# Binder variants against an Actinomycetes ribonuclease

The target was a ribonuclease from Actinomycetes.

Target sequence: MPRILASRQFELELLTTYSPLVGMDEVGRGALAGPVAVGACAITGSEGEAPSGLADSKLLSAKKREELAPQVRSWAAASAVAWASNEEIDRFGIIVGLRLAGMRALARIEEKIGAPALVLLDGSHDWLTPPEDLFASLEGPEMPDVTLGEVMTRVKADAQCTLVAAASVIAKVARDEHMTKLEDPGYGWASNKGYSSPQHVAGLKALGPSFAHRRSWSLPGI

Starting minibinder sequence: EIEFEDFDSIGDAYEWAESEVDDPGTYTLYFEILSEDDEANTKDARITLTADGVDYELYVRVKR

Computed backbone of the complex, before any changes:
Amino acid sequence: MPRILASRQFELELLTTYSPLVGMDEVGRGALAGPVAVGACAITGSEGEAPSGLADSKLLSAKKREELAPQVRSWAAASAVAWASNEEIDRFGIIVGLRLAGMRALARIEEKIGAPALVLLDGSHDWLTPPEDLFASLEGPEMPDVTLGEVMTRVKADAQCTLVAAASVIAKVARDEHMTKLEDPGYGWASNKGYSSPQHVAGLKALGPSFAHRRSWSLPGI
Amino acid sequence: EIEFEDFDSIGDAYEWAESEVDDPGTYTLYFEILSEDDEANTKDARITLTADGVDYELYVRVKR
């Protein structure tokens, strides 16, 4: 099936009001093992043409994603991939884990090019903006010191918006590489990337959960 | 007729399936092989995402 390529129209419209503009997307949210990753790409409008062939990272071949990732890093004014570990997910929950990873990515962006004016976040749920509840923030992890501007969500932005597609690609390449490099006694992580699969379930039955598993979750086979 | 979305790996298929369900909250994922095609070196599968008692069935074809 041919890929549907992302468009620059929406992000260019936002740039007339918001600069720097950051696109952001997460990878690995539903995996049984490994971290969640968040990718962020920032532009100011002077970067020139985006790498050609950007699309929804899940629909690109692994080879194509690997070819695009360095092009994205060269093209963006700043880019980052940041993480929340399986232990942080177990301790704080997946939503706080996503926020932690996203805020870590933004801290690295801010170090390079200053505070983002707008973060364009894939999906309909804003998991990035910290809650106003003072007691909730006291119970969570220390967040990086980031000057967070506006956050805007957009459904399927990782497929439709070039900037978010770029963030998706660098995050996916990084997380896939991480999962492939983990020492794997038989869970199948090189293929399943920490998600459930027949091999992963068989490994959980035979070996029990590893140090990399999200042990607070209901894991199949145990 | 059921249409299958093509992927290089099980991981890619799962991440796509997650993106097809908007804001599912807490959910579980299940992968079921439906058939295998030795000539194409692929398998047809169903990913079921279950959120709040609702099953979302997504059909994928994954390289072996």
């Amino acid at each position: 099936m041919p890929r549907i390529l992302a468009s620059r129209q929406f992000e260019l419209e936002l740039l007339t009001t918001y600069s720097p503009l950051v696109g952001m997307d997460e990878v690995g949210r539903g995996a049984l093992a490994g971290p969640v990753a968040v990718g962020a790409c920032a532009i100011t409008g002077s970067e020139g043409e985006a790498p050609s062939g950007l699309a929804d990272s899940k629909l690109l071949s692994a080879k194509k994603r690997e070819e695009l990732a360095p092009q994205v890093r060269s093209w963006a004014a700043a880019s980052a991939v940041a993480w929340a570990s399986n232990e942080e997910i177990d301790r704080f929950g997946i939503i706080v884990g996503l926020r932690l990873a996203g805020m870590r990515a933004l801290a690295r962006i801010e170090e390079k090019i200053g505070a983002p004016a707008l973060v364009l976040l894939d999906g309909s749920h804003d998991w990035l903006t910290p809650p106003e509840d003072l007691f909730a923030s006291l119970e969570g992890p220390e967040m990086p010191d980031v000057t967070l501007g506006e956050v805007m969500t957009r459904v399927k932005a990782d497929a439709q918006c070039t900037l978010v597609a770029a963030a998706s690609v660098i995050a996916k390449v990084a997380r896939d590489e991480h999962m492939t490099k983990l020492e794997d006694p038989g869970y199948g992580w090189a293929s399943n990337k920490g998600y459930s699969s027949p091999q992963h379930v068989a490994g959980l039955k035979a070996l029990g959960p590893s140090f990399a598993h999200r042990r607070s979750w209901s894991l199949p086979g145990i | 007729e059921i249409e299958f979305e093509d992927f290089d790996s099980i991981g890619d298929a799962y991440e796509w399936a997650e993106s097809e369900v908007d804001d599912p909250g807490t959910y579980t994922l299940y992968f079921e092989i439906l058939s295998e095609d030795d000539e194409a070196n692929t398998k047809d599968a169903r990913i079921t995402l279950t959120a709040d008692g609702v099953d979302y069935e997504l059909y994928v074809r994954v390289k072996r």

All structures and binding outcomes described here were predicted by computation, and none was measured.

## The binder helix and the loop after it

In round 1, the E18Q variant of the starting design was a weaker predicted binder. E18, in the binder helix, had hydrogen-bonded to the backbone of target G30 and to target Y195, against which it also packed. The glutamine variant could not be placed reliably on the target. Since the two side chains are similar in size, the site probably favored the carboxylate.

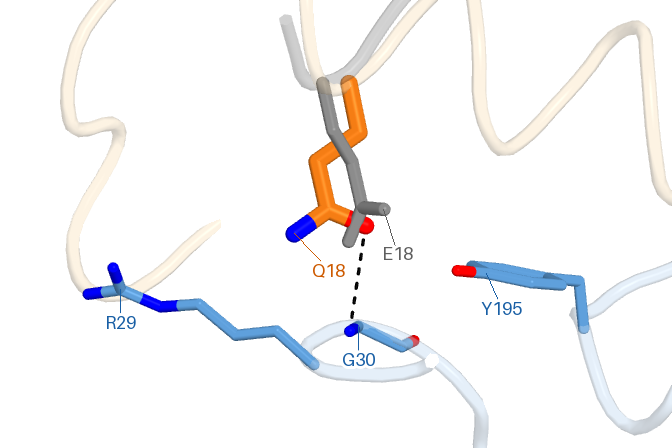
E18Q with target R29, G30 and Y195, showing the old side chain in gray, the new one in orange and target residues in blue. The close-ups each come from a single predicted structure, whose polar contacts are dashed; the text goes by what most predictions agree on, which may be fewer bonds.

With D22G applied in round 2, predicted binding was reduced. Binder loop residue D22 had made a hydrogen bond to target S124, and the variant had no well-defined binding position. Glycine removes the polar side chain and loosens the backbone, either of which may have contributed.

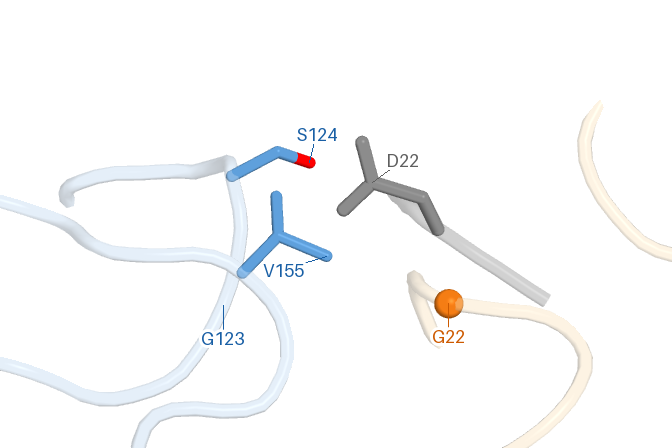
D22G with target G123, S124 and V155.

## The second binder strand

In round 3, the F31M substitution greatly enhanced predicted affinity and was carried forward in the running best. F31 had only grazed target P198, and M31 made similarly marginal contact with target S196 and P198, but binder I33 now packed against P198. The flexible methionine may have let the strand settle more closely than the rigid ring allowed, although its own contacts did not explain so large a gain.

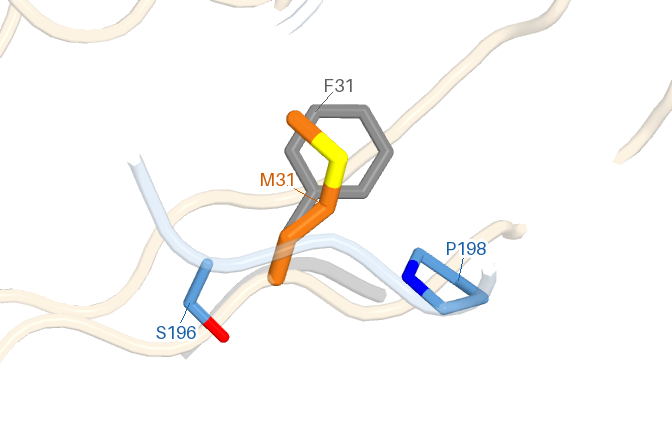
F31M with target S196 and P198.

## The contact face of the binder helix

Round 4 evaluated E15L, and the resulting design was predicted to bind far more loosely than the running best. E15 had lain against target K58, K172 and Y195, and in the starting design it had formed a salt bridge with K172. No dependable complex emerged for the variant. Leucine offers a nonpolar surface but no charge, which probably suited a position between two lysines poorly.

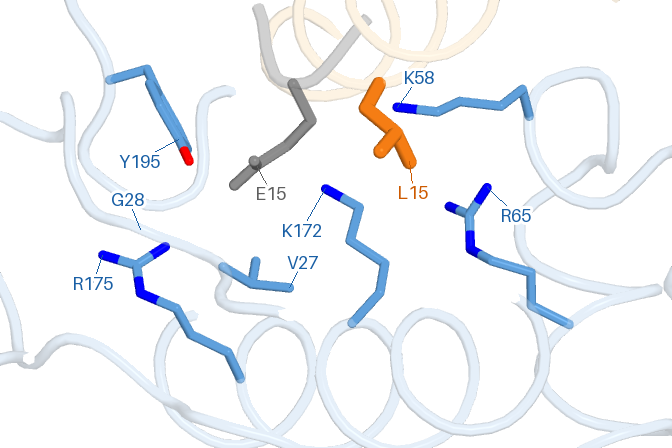
E15L with surrounding target residues, including K58, K172 and Y195.

As a variant of the running best, I10K in round 5 was a much weaker predicted binder. Like isoleucine, lysine packed against target N192 and S197 and kept the backbone-to-backbone hydrogen bond with target S191. Binder I33 lost its contact with target P198. The contacts at position 10 did not explain the drop, though a positive charge may have been unfavorable beside the target loop that carries K193.

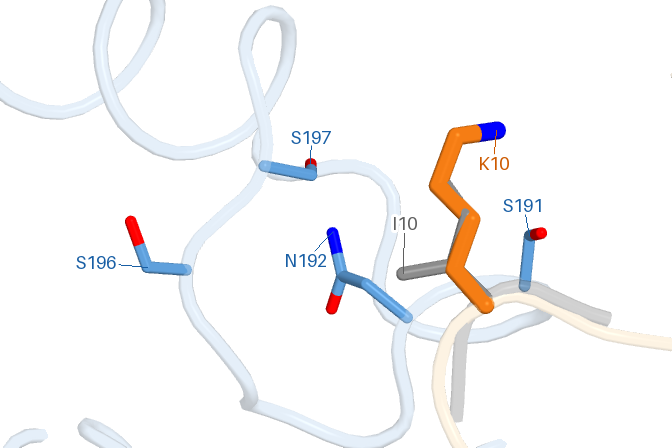
I10K with target S191, N192, S196 and S197.

With G11N applied in round 6, modelled binding was reduced. The backbone of G11 had hydrogen-bonded to that of target S191. Asparagine instead bonded to target D176 and rested against target K193 and Y195, while binder E5 lost contact with target L59. The new contacts did not compensate, suggesting that the close backbone approach permitted by glycine mattered more.

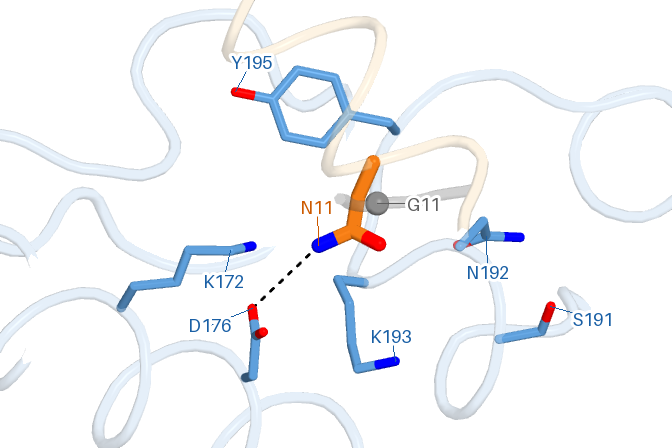
G11N with nearby target residues, including D176, S191, K193 and Y195.

In round 7, the G11L/E20W substitutions greatly reduced predicted affinity. In the running best, G11 bonded to the backbone of target S191 and E20 formed a salt bridge with target K156. The variant's placement was uncertain. Leucine may have crowded the S191 contact, and tryptophan could not supply the charge pair, but the two effects were not separated.

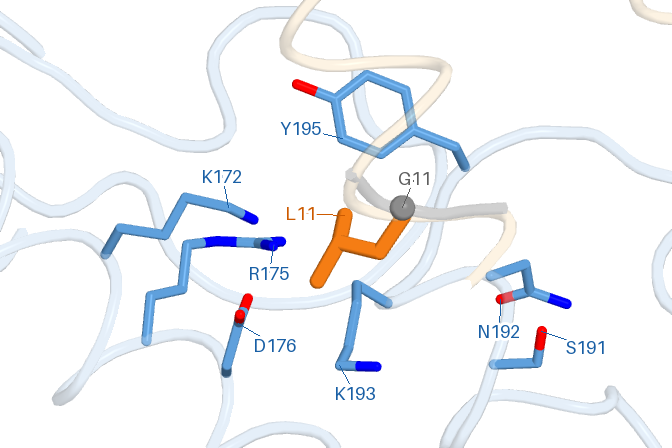
G11L, with the variant laid onto the earlier design's pose, near target residues including D176, S191 and Y195.

## The binder loop and strand facing target R29 and G30

Round 8 evaluated D22F/Y27Q, which gave a far looser predicted binder than the running best. In this comparison, D22 had only brushed target V155, while Y27 had packed against target R29 and G30. Neither replacement held a consistent contact. Binder D23, G25 and L29 also lost their respective contacts with target H125, R29 and G30, although binder M31 gained packing against target P198. The loop appeared to disengage, an effect that could not be assigned to either change alone.

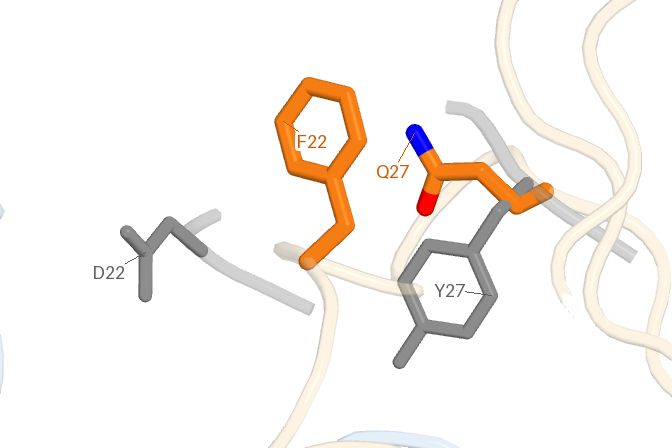
D22F/Y27Q, with the old binder laid onto the new pose and no target residue close enough to be drawn.

In round 9, the L29R variant was a much weaker predicted binder. Binder L29, on the second strand, had packed against target G30 and Y195. Arginine kept the G30 contact and made a backbone hydrogen bond to target S196, but no longer lay against Y195. Binder M31 gained packing against target P198, whereas binder E5, D23 and G25 lost contacts. A long, charged side chain was probably a poor substitute for leucine beside the tyrosine ring.

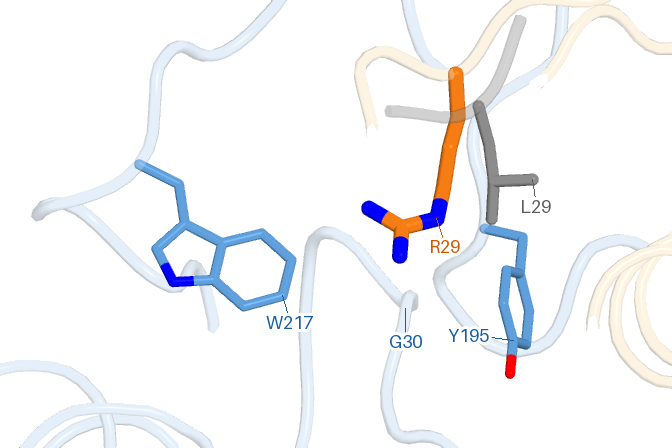
L29R with target G30, Y195 and W217.

With Y27W applied in round 10, predicted binding was roughly maintained, and the running best kept tyrosine. Tryptophan still packed against target R29, though no longer against G30. Binder D22 gained packing and a hydrogen bond with target S124, but binder D23 and L29 lost contact with target H125 and Y195, respectively, and binder E18 came near the like charge of target E26. These shifts may have offset one another, with either aromatic ring able to cover the arginine.

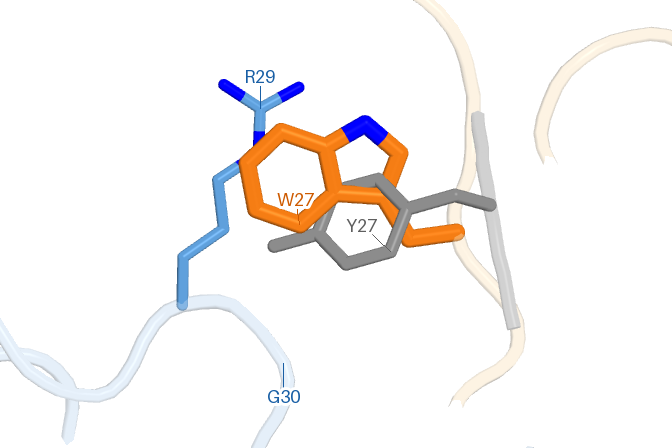
Y27W with target R29 and G30.

## The binder helix along target S191 to S197

In round 11, the Y14F substitution enhanced predicted affinity and joined F31M in the running best. Y14 had packed against target Y195 and S196 and hydrogen-bonded to the S196 backbone. Phenylalanine gave up that bond but extended the packing to target S197. Binder L29 gained a backbone hydrogen bond to S196 and binder M31 packed against target P198, while binder E15 lost its packing against target K172. Removing the hydroxyl may have allowed the second strand to fit this target loop better.

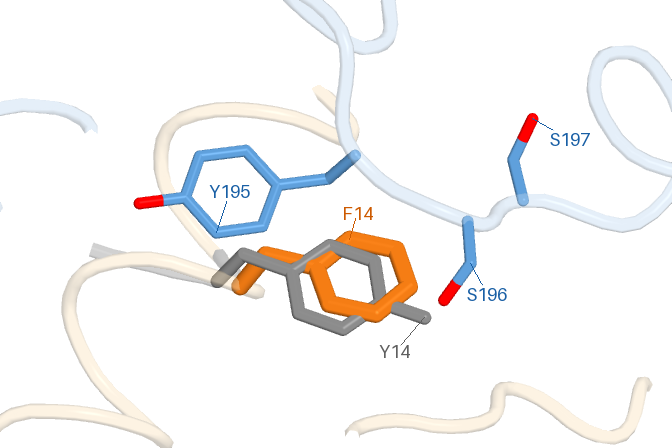
Y14F with target Y195, S196 and S197.

Round 12 evaluated E15W/E18M, and the variant was predicted to bind far more loosely than the running best. E15 had formed a salt bridge with target K172, and E18 had hydrogen-bonded to target G30 and Y195. No reliable binding position was found once both carboxylates were gone. This agreed with the earlier single changes at these positions, although the share of each remained unknown.

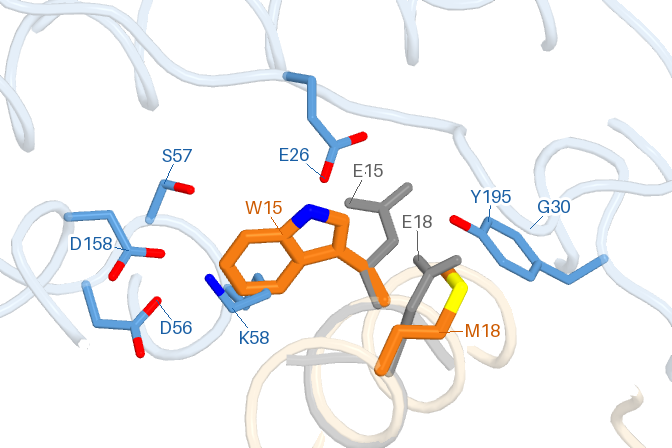
E15W/E18M, with the variant laid onto the earlier design's pose, near target residues including G30, K58 and Y195.

As a variant of the running best, S9D/I10E in round 13 was a stronger predicted binder, and both changes were carried forward. S9, just before the helix, had made only glancing contact with target S191 and K193, whereas D9 packed against S191 and formed a salt bridge with K193. I10 had rested against target N192 and S197. E10 kept the N192 packing and hydrogen-bonded to S197 and, through both backbone and side chain, to S191. Acidic residues appeared to suit this polar, lysine-bearing patch, but neither change was tested alone.

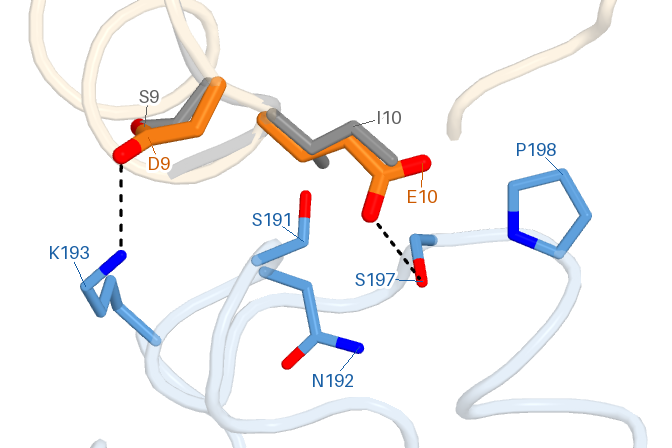
S9D/I10E with target S191, N192, K193, S197 and P198.

## Acidic binder residues across the interface

With D12M applied in round 14, predicted binding was sharply reduced. D12, in the binder helix, had formed salt bridges with target R65 and K172, despite lying near the like charge of target D176. The methionine variant could not be positioned with confidence. Pairing with the two basic residues probably outweighed any repulsion that a neutral side chain would have relieved.

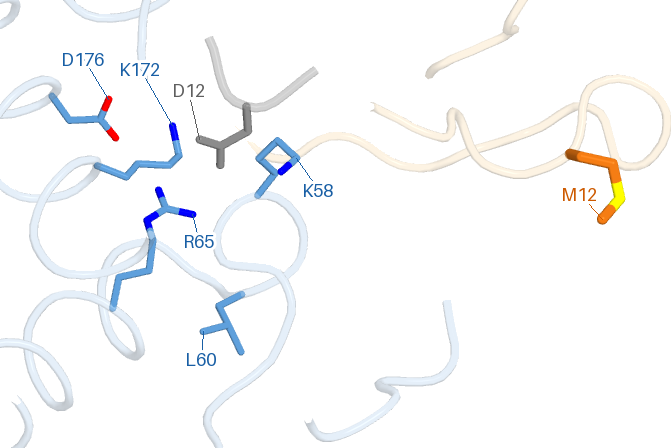
D12M, with the variant laid onto the earlier design's pose, near target residues including R65, K172 and D176.

In round 15, the D9F substitution greatly reduced computed affinity. D9 had packed against target S191 and paired with target K193, and the variant's binding position was unresolved. Loss of the salt bridge may have been only part of the cause. Earlier designs had accommodated an uncharged serine here, so the bulk or nonpolar character of the ring probably contributed too.

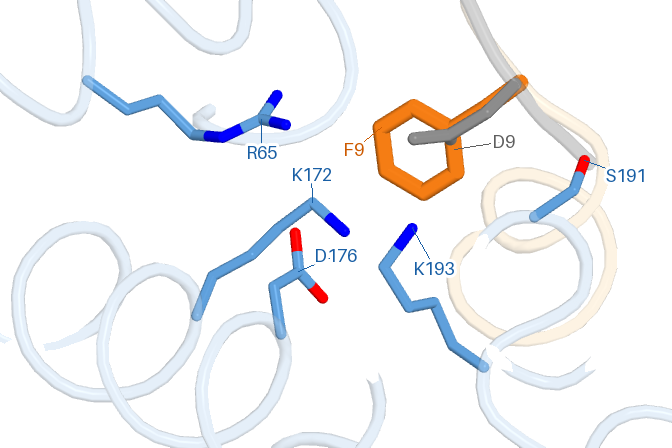
D9F, with the variant laid onto the earlier design's pose, near target residues including S191 and K193.

Round 16 evaluated E18N, which produced a far looser predicted binder than the running best. Where glutamate had hydrogen-bonded to target G30 and Y195, asparagine only skimmed target E26, R29 and G30. Binder E10 lost a backbone hydrogen bond to target S191, and binder L29 lost its contacts with target G30 and S196. Taken with E18Q, this suggested that position 18 needed the carboxylate of glutamate and probably its reach as well.

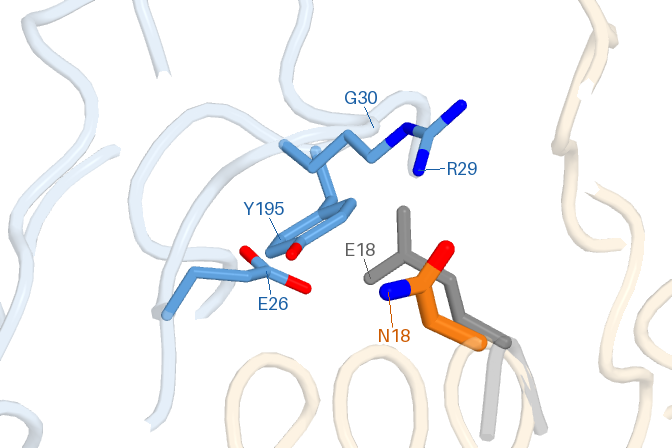
E18N with target E26, R29, G30 and Y195.

In round 17, the E5D variant was predicted to be about as effective a binder as the running best, which was retained. E5, on the first binder strand, had made only marginal contact with target M1, and the shorter aspartate had no persistent target contact. The position appeared peripheral enough to accept either acid.

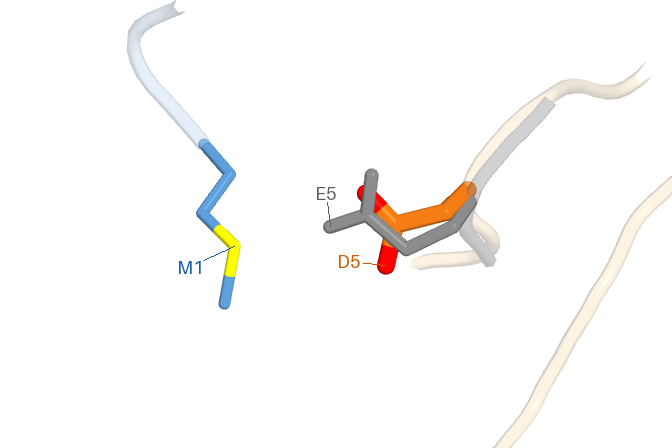
E5D with target M1.

## The whole interface

The best design overall carried S9D/I10E/Y14F/F31M. It was predicted to bind far better than the starting design, and its interface was modelled with confidence.

Final sequence: EIEFEDFDDEGDAFEWAESEVDDPGTYTLYMEILSEDDEANTKDARITLTADGVDYELYVRVKR

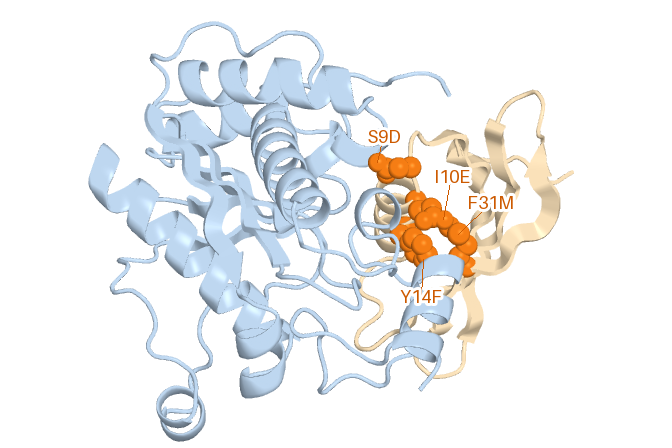
The final complex, with the target in pale blue, the binder in pale orange and the side chains that differ from the start as orange spheres.

The predictions favored a binder that presented acidic side chains to the target's basic and polar groups. Binder D9 paired with target K193, D12 with target R65 and K172, and E15 with target K172. Binder E10 hydrogen-bonded to target S191 and S197, and E18 to target G30 and Y195. Glycine was preferred at binder position 11, where the two backbones met.

Around these polar contacts, the predictions favored nonpolar packing along target Y195 to P198, supplied by binder F14, L29, M31 and I33, with phenylalanine preferred to tyrosine at 14 and methionine to phenylalanine at 31. In the binder loop, they favored keeping aspartate at 22 and accepted tyrosine or tryptophan at 27. They disfavored positive charge at binder positions 10 and 29, larger residues at 11, a bulky ring at 9, and every neutral replacement tried for the acids at 12, 15 and 18.